Minibinder design against a RepB-like DNA primase domain

The target was a RepB-like DNA primase domain-containing protein from Pseudomonadota, and the sequence used may represent one domain of it.

Target sequence: MPIMSNVLTPDITQANHFLDLLGADDAFTFQTFDDNGNRKDGRLARVFHGTLDQHLPKLSRLQQQGAGVFVMVNEGDGVIHADSATCRTTKNVVSVRALWVDLDGSPLQPVLDAHDPDIVVESSPNRWHAYWLTNDCARADFKLRQQQIAAKFKGDPKVCDLPRVMRLPGFWHQKSEPFMTRLVQLEAKK

The site consisted largely of loops, with some strand and helix, and was approached by a helical minibinder of 64 residues.

Starting binder: SKAAQELYEAQQEILKALKAAGLNDEELKEAVAIYKKPLMKRFGKNSEFKISITGFFQSILNDR

The two are predicted to dock like this:
């Protein structure tokens, strides 16, 4: 059996860079889901709270099994309450780290023209996410502000709940031809 | 295990039914509630199965 060590190797430098931008030295809530839409194997749907290094072996194994790897953008407390299956619920979110837009096929350039984002991610070919880091957005304001950003840039309006996850750069998008979700270098100005 | 395989097969039948129905977002939320409850009752005492059921339906509702 050939060693499949090189097929879909995560870029840990990129993943750590993204996480450091969101919250240097923070813990994170990671989520996986089966990227195969014809299967959606619930055994591939897992939640882990901690550091990337702590969970990397499990996240890598799940990716090799066909899972996409996601991270909860907002800060979570990692607590599994009695009535919850996991620590990724609205009750778990303790602060807002960013506002962002999932453009979902809408163009990136209007976003760049209007407000320079702090982070841009290409989640799959020509599908963009743009982030604005923040420390002054109250939990109660998050949904409305996300809806306003999505409306302005024709992004996905469903991306507005506090425990929302987004693809982690450095890991592979596998819904079709494998594509490494990646941080985008914003070099449009020369 | 046998129970894990039974859960997987039940989830696959549900996925097929939901895809065939062509539901809008509101109808899908309602259908998910209808399907999720019996699975949680039958399998949800096992914590790994509870996590699996939760994630399966979250993936369907959020299409991630």
């Amino acid at each position: 059996m050939p060693i499949m060590s090189n097929v879909l190797t995560p870029d840990i430098t990129q993943a750590n860079h993204f996480l450091d931008l969101l919250g240097a030295d923070d813990a994170f809530t990671f989520q996986t889901f089966d990227d195969n839409g014809n299967r959606k194997d619930g055994r591939l749907a897992r939640v882990f709270h901690g550091t990337l290094d702590q969970h990397l072996p499990k996240l890598s194994r799940l990716q090799q099994q066909g899972a996409g790897v996601f991270v909860m953008v907002n800060e979570g407390d990692g607590v599994i309450h009695a009535d919850s299956a996991t620590c990724r619920t609205t009750k778990n979110v303790v602060s807002v780290r960013a506002l962002w837009v999932d453009l979902d096929g809408s163009p990136l350039q209007p976003v760049l023209d209007a407000h320079d984002p702090d982070i841009v991610v290409e989640s799959s070919p020509n599908r963009w996410h743009a982030y604005w880091l923040t420390n002054d957005c109250a939990r109660a304001d998050f949904k409305l502000r996300q809806q306003q950003i999505a409306a302005k840039f024709k992004g996905d309006p469903k991306v507005c709940d506090l425990p929302r996850v987004m693809r982690l750069p450095g890991f592979w998008h596998q819904k079709s031809e494998p594509f490494m979700t990646r941080l985008v270098q914003l070099e449009a100005k020369k | 295990s046998k129970a894990a395989q039974e859960l997987y097969e039940a989830q696959q039948e549900i996925l097929k039914a939901l895809k065939a129905a062509g539901l809008n977002d509101e109808e899908l939320k309602e259908a998910v509630a209808i399907y999720k409850k019996p699975l949680m009752k039958r399998f949800g005492k096992n914590s790994e199965f509870k996590i699996s059921i939760t994630g399966f339906f979250q993936s369907i509702l959020n299409d991630r």

On the target, the site included the stretch from Gly37 to Arg46, the loop around Ala85 and Arg88, the strand residues Phe33 and Val165, and the charged Asp156, Lys158, Arg164 and Lys175. All structures and binding effects here were computed, and would need to be confirmed by experiment. Each variant carried one binder mutation and was compared with the incumbent, the best design up to that point.

1. Gln58 to Asp, in helix 3, was predicted to strengthen binding. The glutamine had rested against target Phe33 and hydrogen-bonded to target Arg88. Aspartate kept the ring contact and formed a salt bridge with the arginine, a likely source of the gain. Elsewhere, binder Asp25 paired with target Lys158, while binder Ile51 lost its contacts and binder Ser52 its hydrogen bond. This variant became the incumbent.

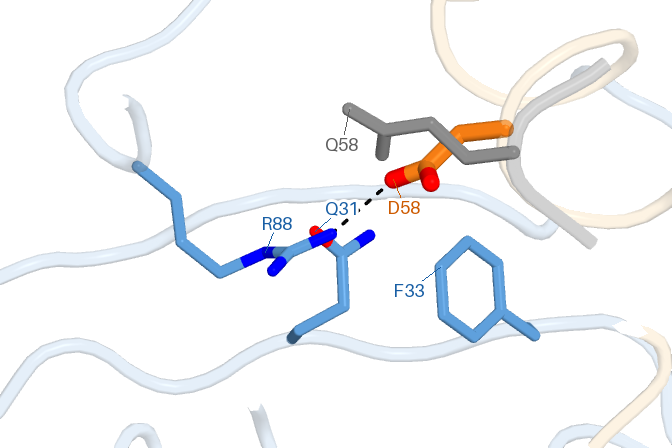
Gln58 to Asp beside target Phe33 and Arg88, with the old side chain gray, the new one orange and target residues blue. In every panel, a dashed line is a polar contact in that particular model; the text goes by what most predictions agree on, which may be fewer bonds.

2. Tyr8 to Glu, in helix 1, made the modelled interaction much weaker. Tyrosine had lain against target Asp41, whereas glutamate formed a salt bridge with target Arg43. The new pairing apparently could not make up for losing the broad ring and bringing negative charge near an aspartate.

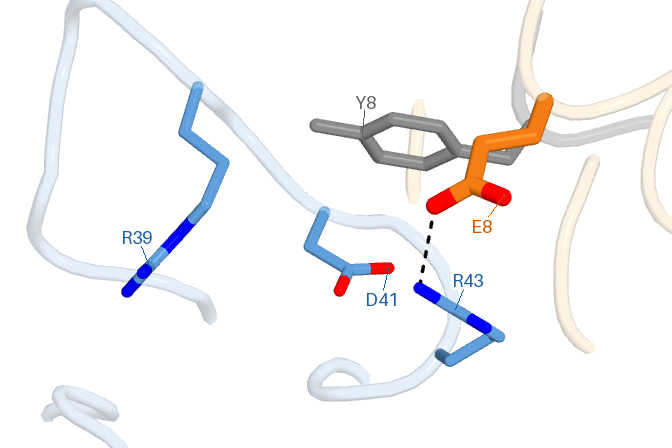
Tyr8 to Glu with target Arg39, Asp41 and Arg43.

3. Ser52 to Glu, in helix 3, left predicted affinity about the same. Serine had only grazed target Gly42 and Arg43. Glutamate made fuller contact with both but approached the like charge of target Asp41, and these effects may have cancelled.

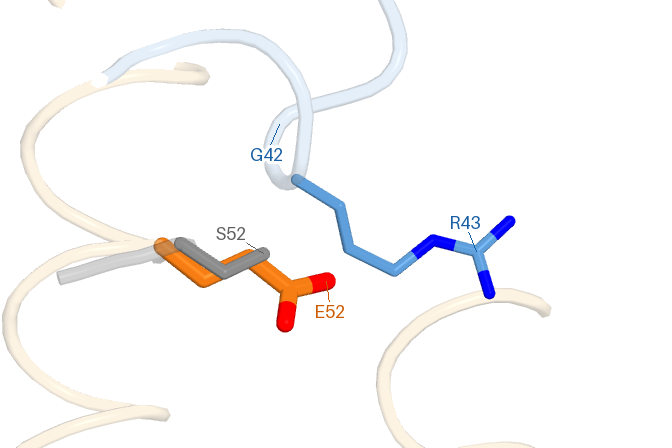
Ser52 to Glu with target Gly42 and Arg43.

4. Arg64 to Lys, at the binder's C-terminus, made little difference to predicted binding. Lysine preserved the salt bridge to target Asp156 and the backbone hydrogen bond to target Lys175. It avoided the arginine's close approach to the positive target Arg164, without evident benefit.

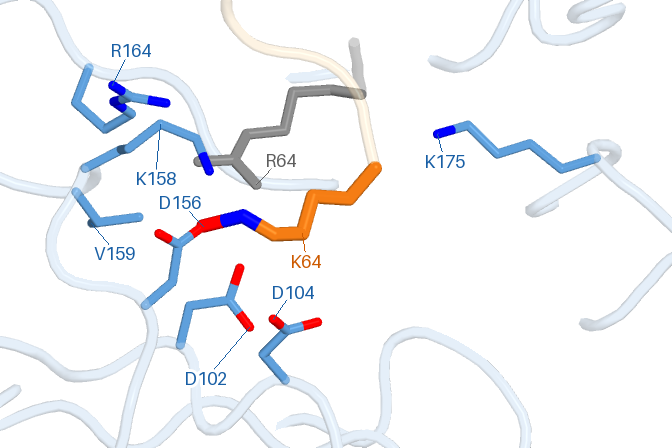
Arg64 to Lys among target residues including Asp156, Arg164 and Lys175.

5. With Arg64 to Asn, the modelled interaction was essentially unchanged. The links to target Asp156 and Lys175 disappeared, as did the nearness to target Arg164, and a backbone hydrogen bond to target Lys158 formed. The terminal salt bridge therefore seemed dispensable.

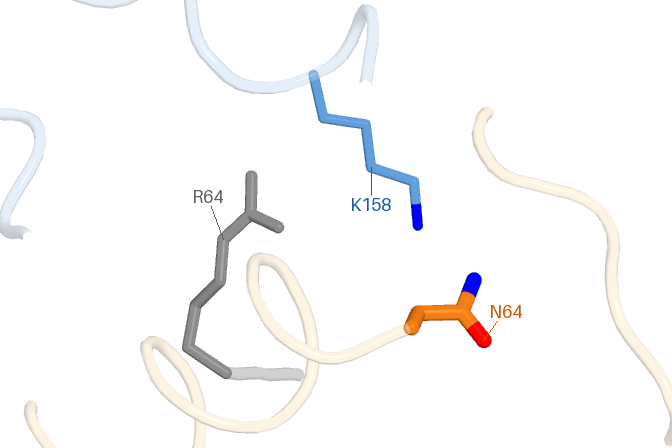
Arg64 to Asn near target Lys158, with the old binder laid onto the new pose.

6. Asn62 to Gln, late in helix 3, gave higher predicted affinity. Asparagine had scarcely reached target Arg164. Longer by one methylene, glutamine hydrogen-bonded to that arginine and to the backbone of target Val165, and lay against target Phe33. The extra reach probably explained the gain, which came even though binder Arg64 lost its salt bridge. The new incumbent carried Asp58 and Gln62.

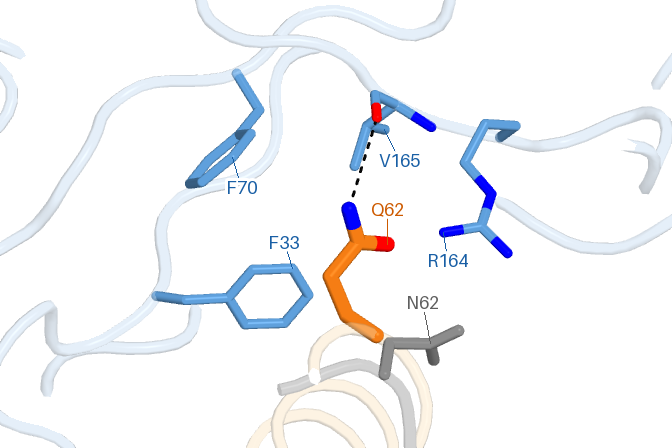
Asn62 to Gln with target Phe33, Phe70, Arg164 and Val165.

7. Arg64 to Asn, made on this new incumbent, again left predicted affinity about level. The arginine's side-chain contact with target Lys158 and its proximity to target Arg164 were both lost. The backbone hydrogen bond to that lysine, which needs no particular side chain, remained.

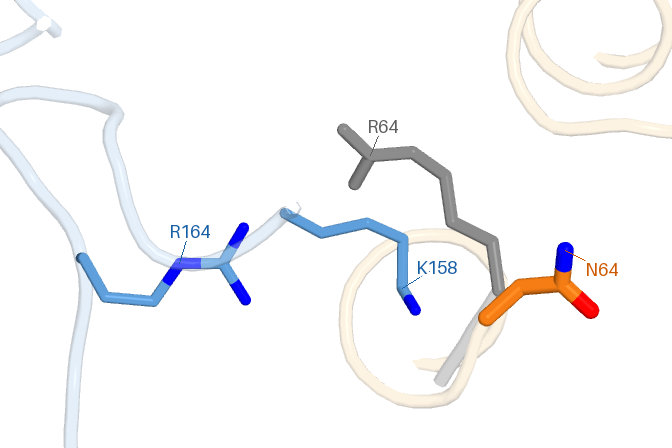
Arg64 to Asn with target Lys158 and Arg164.

8. Leu15 to Ile, in helix 1, was predicted to weaken binding. Both residues sat against target Lys40, but binder Lys19 lost its hydrogen bond to the backbone of target Gly37. Isoleucine branches closer to the main chain and may have shifted how the helix met this loop.

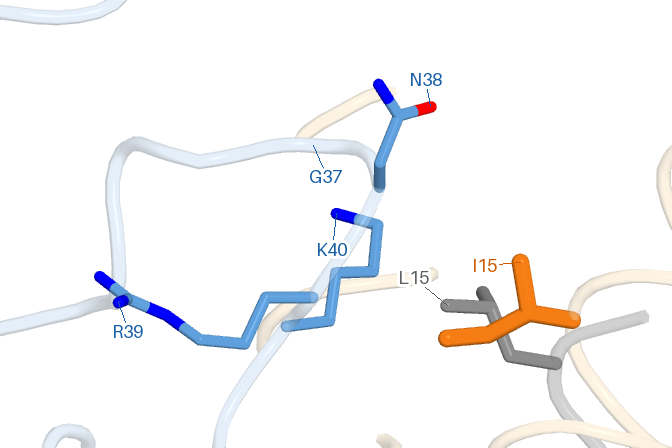
Leu15 to Ile beside target Gly37, Asn38, Arg39 and Lys40.

9. Arg64 to Ser had no appreciable effect on the modelled interaction. Serine kept both the contact and the backbone hydrogen bond with target Lys158, and removed the positive charge near target Arg164. Side-chain identity again seemed to matter little here.

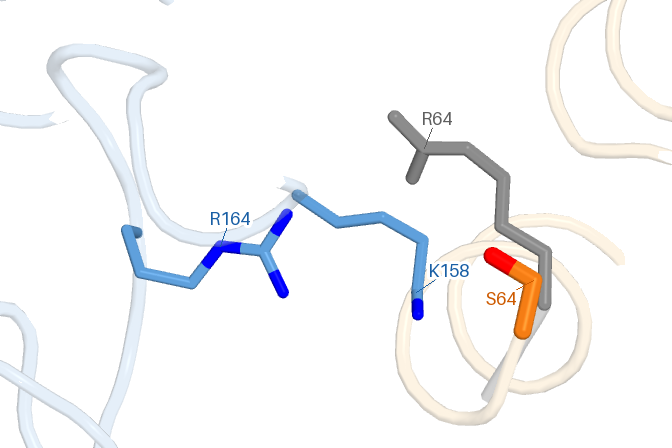
Arg64 to Ser with target Lys158 and Arg164.

10. For Ile51 to Val, in helix 3, predicted affinity held steady. Either side chain only brushed target Ala45, Arg46 and Ala85, so there was probably little packing to lose. The salt bridge from binder Glu48 to target Arg46 also vanished, at no apparent cost.

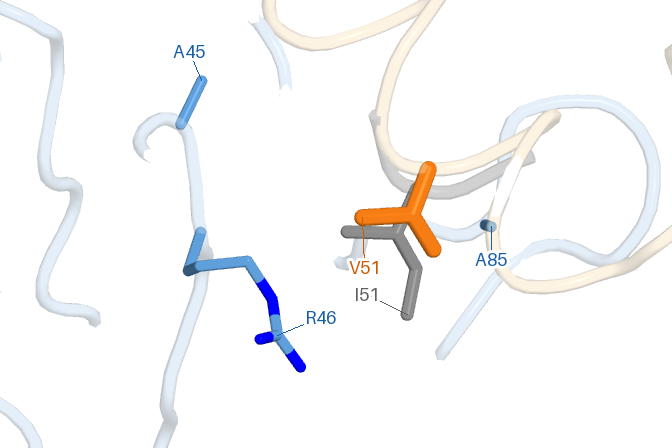
Ile51 to Val with target Ala45, Arg46 and Ala85.

11. Glu48 to Ala, in helix 3, was predicted to weaken binding greatly. Glutamate had paired with target Arg46, which alanine cannot do, and the variant could not be placed reliably on the target. Since variant 10 had tolerated losing that bridge, the contact alone did not explain the result. The glutamate's overall charge or a role within the binder may have mattered.

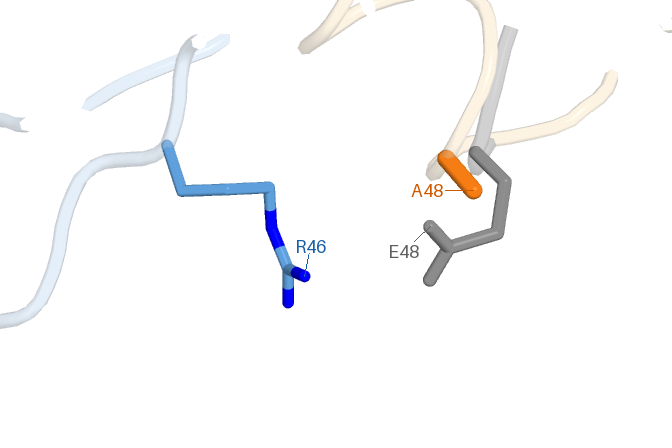
Glu48 to Ala with target Arg46.

12. Ser59 to Pro, in helix 3, made predicted affinity far lower. Serine had touched target Phe33 and hydrogen-bonded to target Lys40, while the proline variant had no dependable binding position. Proline lacks the backbone NH that a helix needs, and may have distorted the segment bearing binder Asp58 and Gln62.

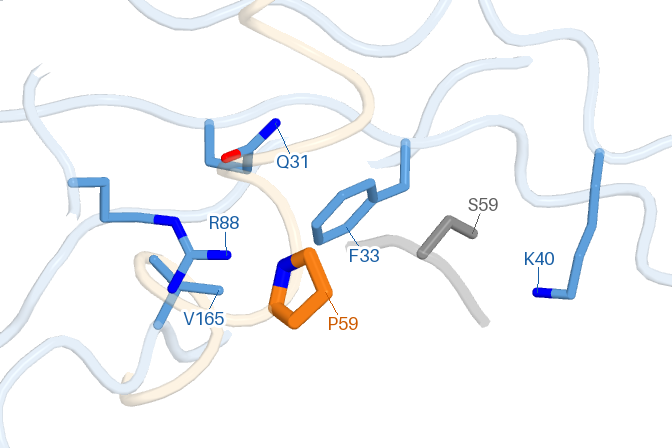
Ser59 to Pro, laid onto the earlier design's pose, near target Phe33, Lys40 and Arg88.

13. After Asp58 to Trp, the modelled interaction became much weaker. Tryptophan contacted target Phe33 and Arg88 but could not keep the salt bridge, and new contacts from binder Gln12 and Leu15 to target Arg39 did not compensate. Together with variant 1, this suggested that a compact negative group suited the spot better than a bulky ring.

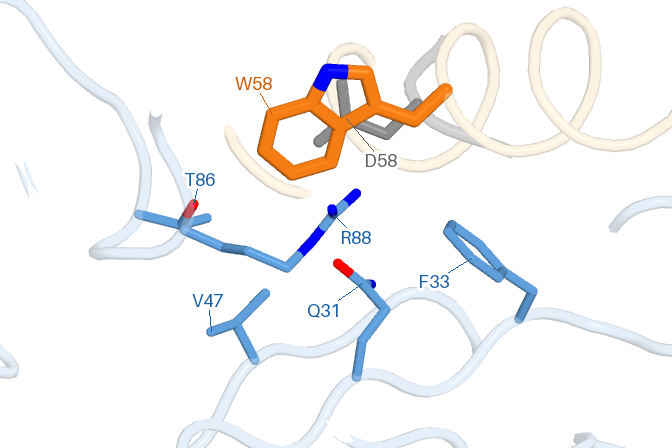
Asp58 to Trp with target Phe33, Thr86 and Arg88.

14. Gln11 to Thr, in helix 1, sharply lowered predicted affinity. Glutamine had made only glancing contact with target Gly42, yet the variant's placement became uncertain. The contacts offered no explanation, though threonine's poorer fit to helices may have contributed.

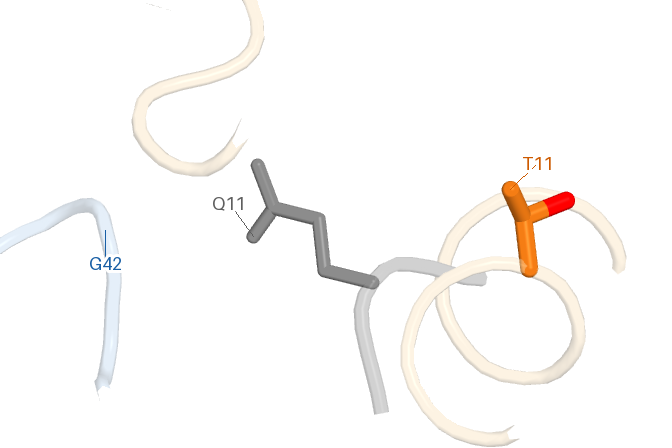
Gln11 to Thr, laid onto the earlier design's pose, near target Gly42.

15. Ser52 to Tyr was predicted to weaken binding severely. Like serine, tyrosine lay against target Gly42, so the ring gained no new partner, and binder Glu48 lost its bridge to target Arg46. Since the flexible glutamate had been tolerated here, rigid bulk may have disturbed the fit.

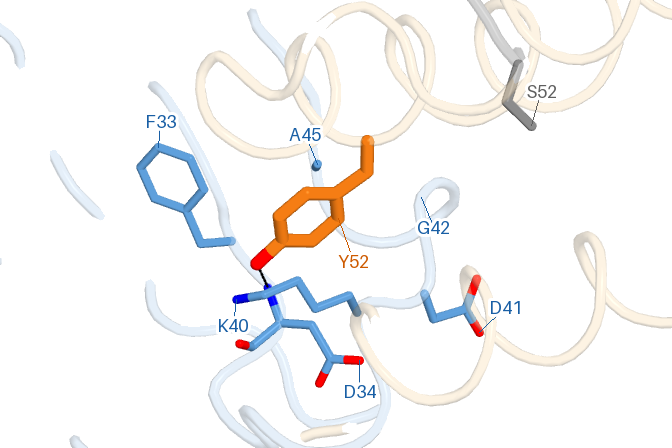
Ser52 to Tyr near target Lys40, Asp41 and Gly42, with the old binder laid onto the new pose.

16. Ser59 to Gly made the modelled interaction stronger. Glycine gave up the hydrogen bond to target Lys40 and was left only just touching that lysine and target Phe33, while binder Ile60 also lost contact with the lysine. These losses did not explain the gain, but removing the side chain may have let the helix settle more comfortably. Gly59 joined Asp58 and Gln62 in the incumbent.

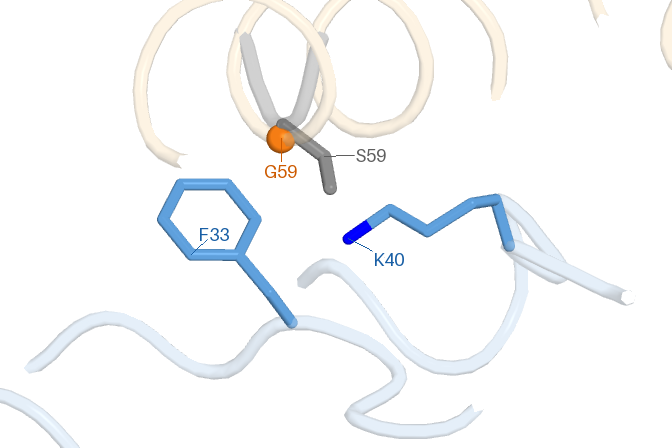
Ser59 to Gly with target Phe33 and Lys40.

17. Ser52 to Phe gave lower predicted affinity. The ring extended serine's contact with target Gly42 to target Arg43, but binder Glu48 and Ile51 both lost hold of target Arg46. As with tyrosine, an aromatic group seemed to displace the neighboring part of helix 3.

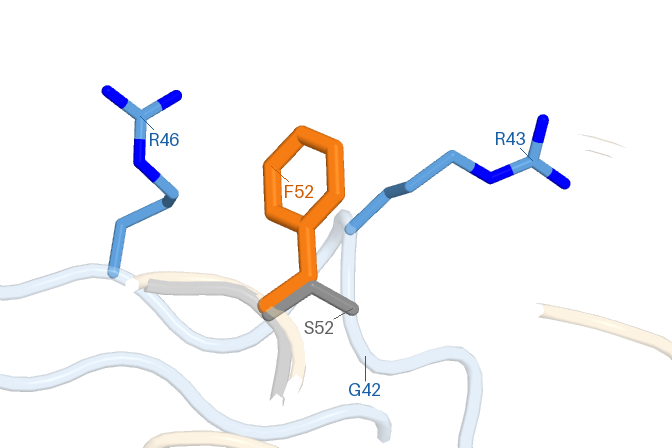
Ser52 to Phe with target Gly42, Arg43 and Arg46.

18. Leu15 to Arg made predicted affinity far lower. Leucine had rested against target Lys40, and no trustworthy arrangement emerged with arginine. Replacing a hydrophobic contact with a positive charge beside target Arg39 and Lys40 plausibly caused repulsion.

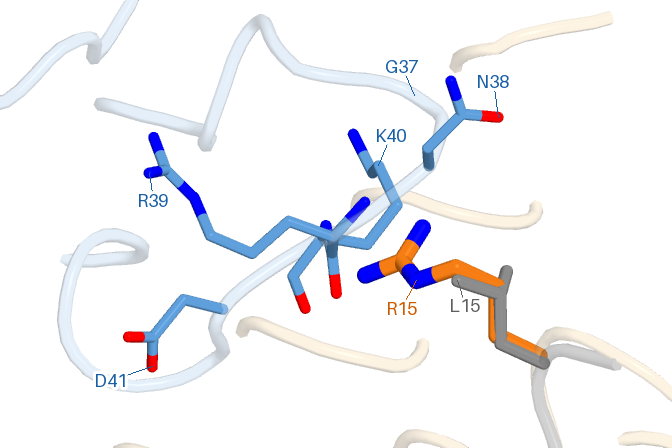
Leu15 to Arg, laid onto the earlier design's pose, beside target Gly37 to Asp41.

The best design was variant 16, which combined Gln58 to Asp, Asn62 to Gln and Ser59 to Gly. Its predicted affinity was far higher than that of the starting binder, and its interface was modelled with confidence.

Final binder: SKAAQELYEAQQEILKALKAAGLNDEELKEAVAIYKKPLMKRFGKNSEFKISITGFFDGILQDR

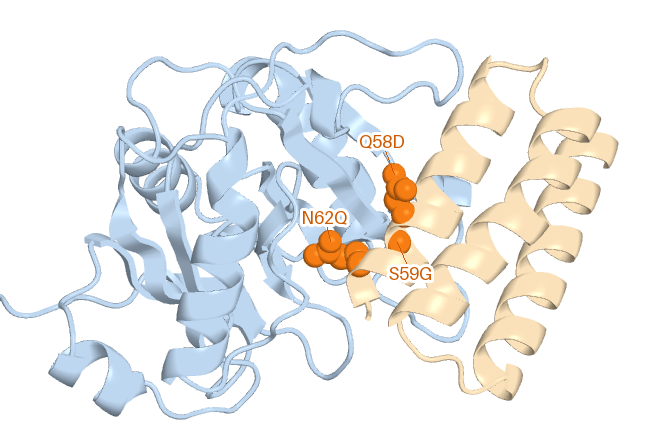
The final complex, with the target pale blue, the binder pale orange and side chains that differ from the start as orange spheres.

For this largely positive site, the predictions favored a short acid at binder position 58 facing target Arg88, glycine at 59, and a glutamine at 62 long enough to reach target Phe33 and the Val165 backbone. They also favored keeping the binder's aromatic Tyr8 against target Asp41, its hydrophobic Leu15 against target Lys40, its acidic Glu48 near target Arg46, and its Gln11. In the final model, binder Gln12 and Lys19 hydrogen-bonded to the target's Gly37 to Arg39 loop, and binder Asp63 paired with target Lys40 and Lys175, though none of these binder residues was mutated.

Binder position 64 accepted every polar replacement tried, 51 accepted valine, and 52 accepted serine or glutamate. The predictions argued against aromatic bulk at 52 or 58, proline at 59, glutamate at 8, alanine at 48, positive charge at 15, and beta-branched residues at 11 or 15.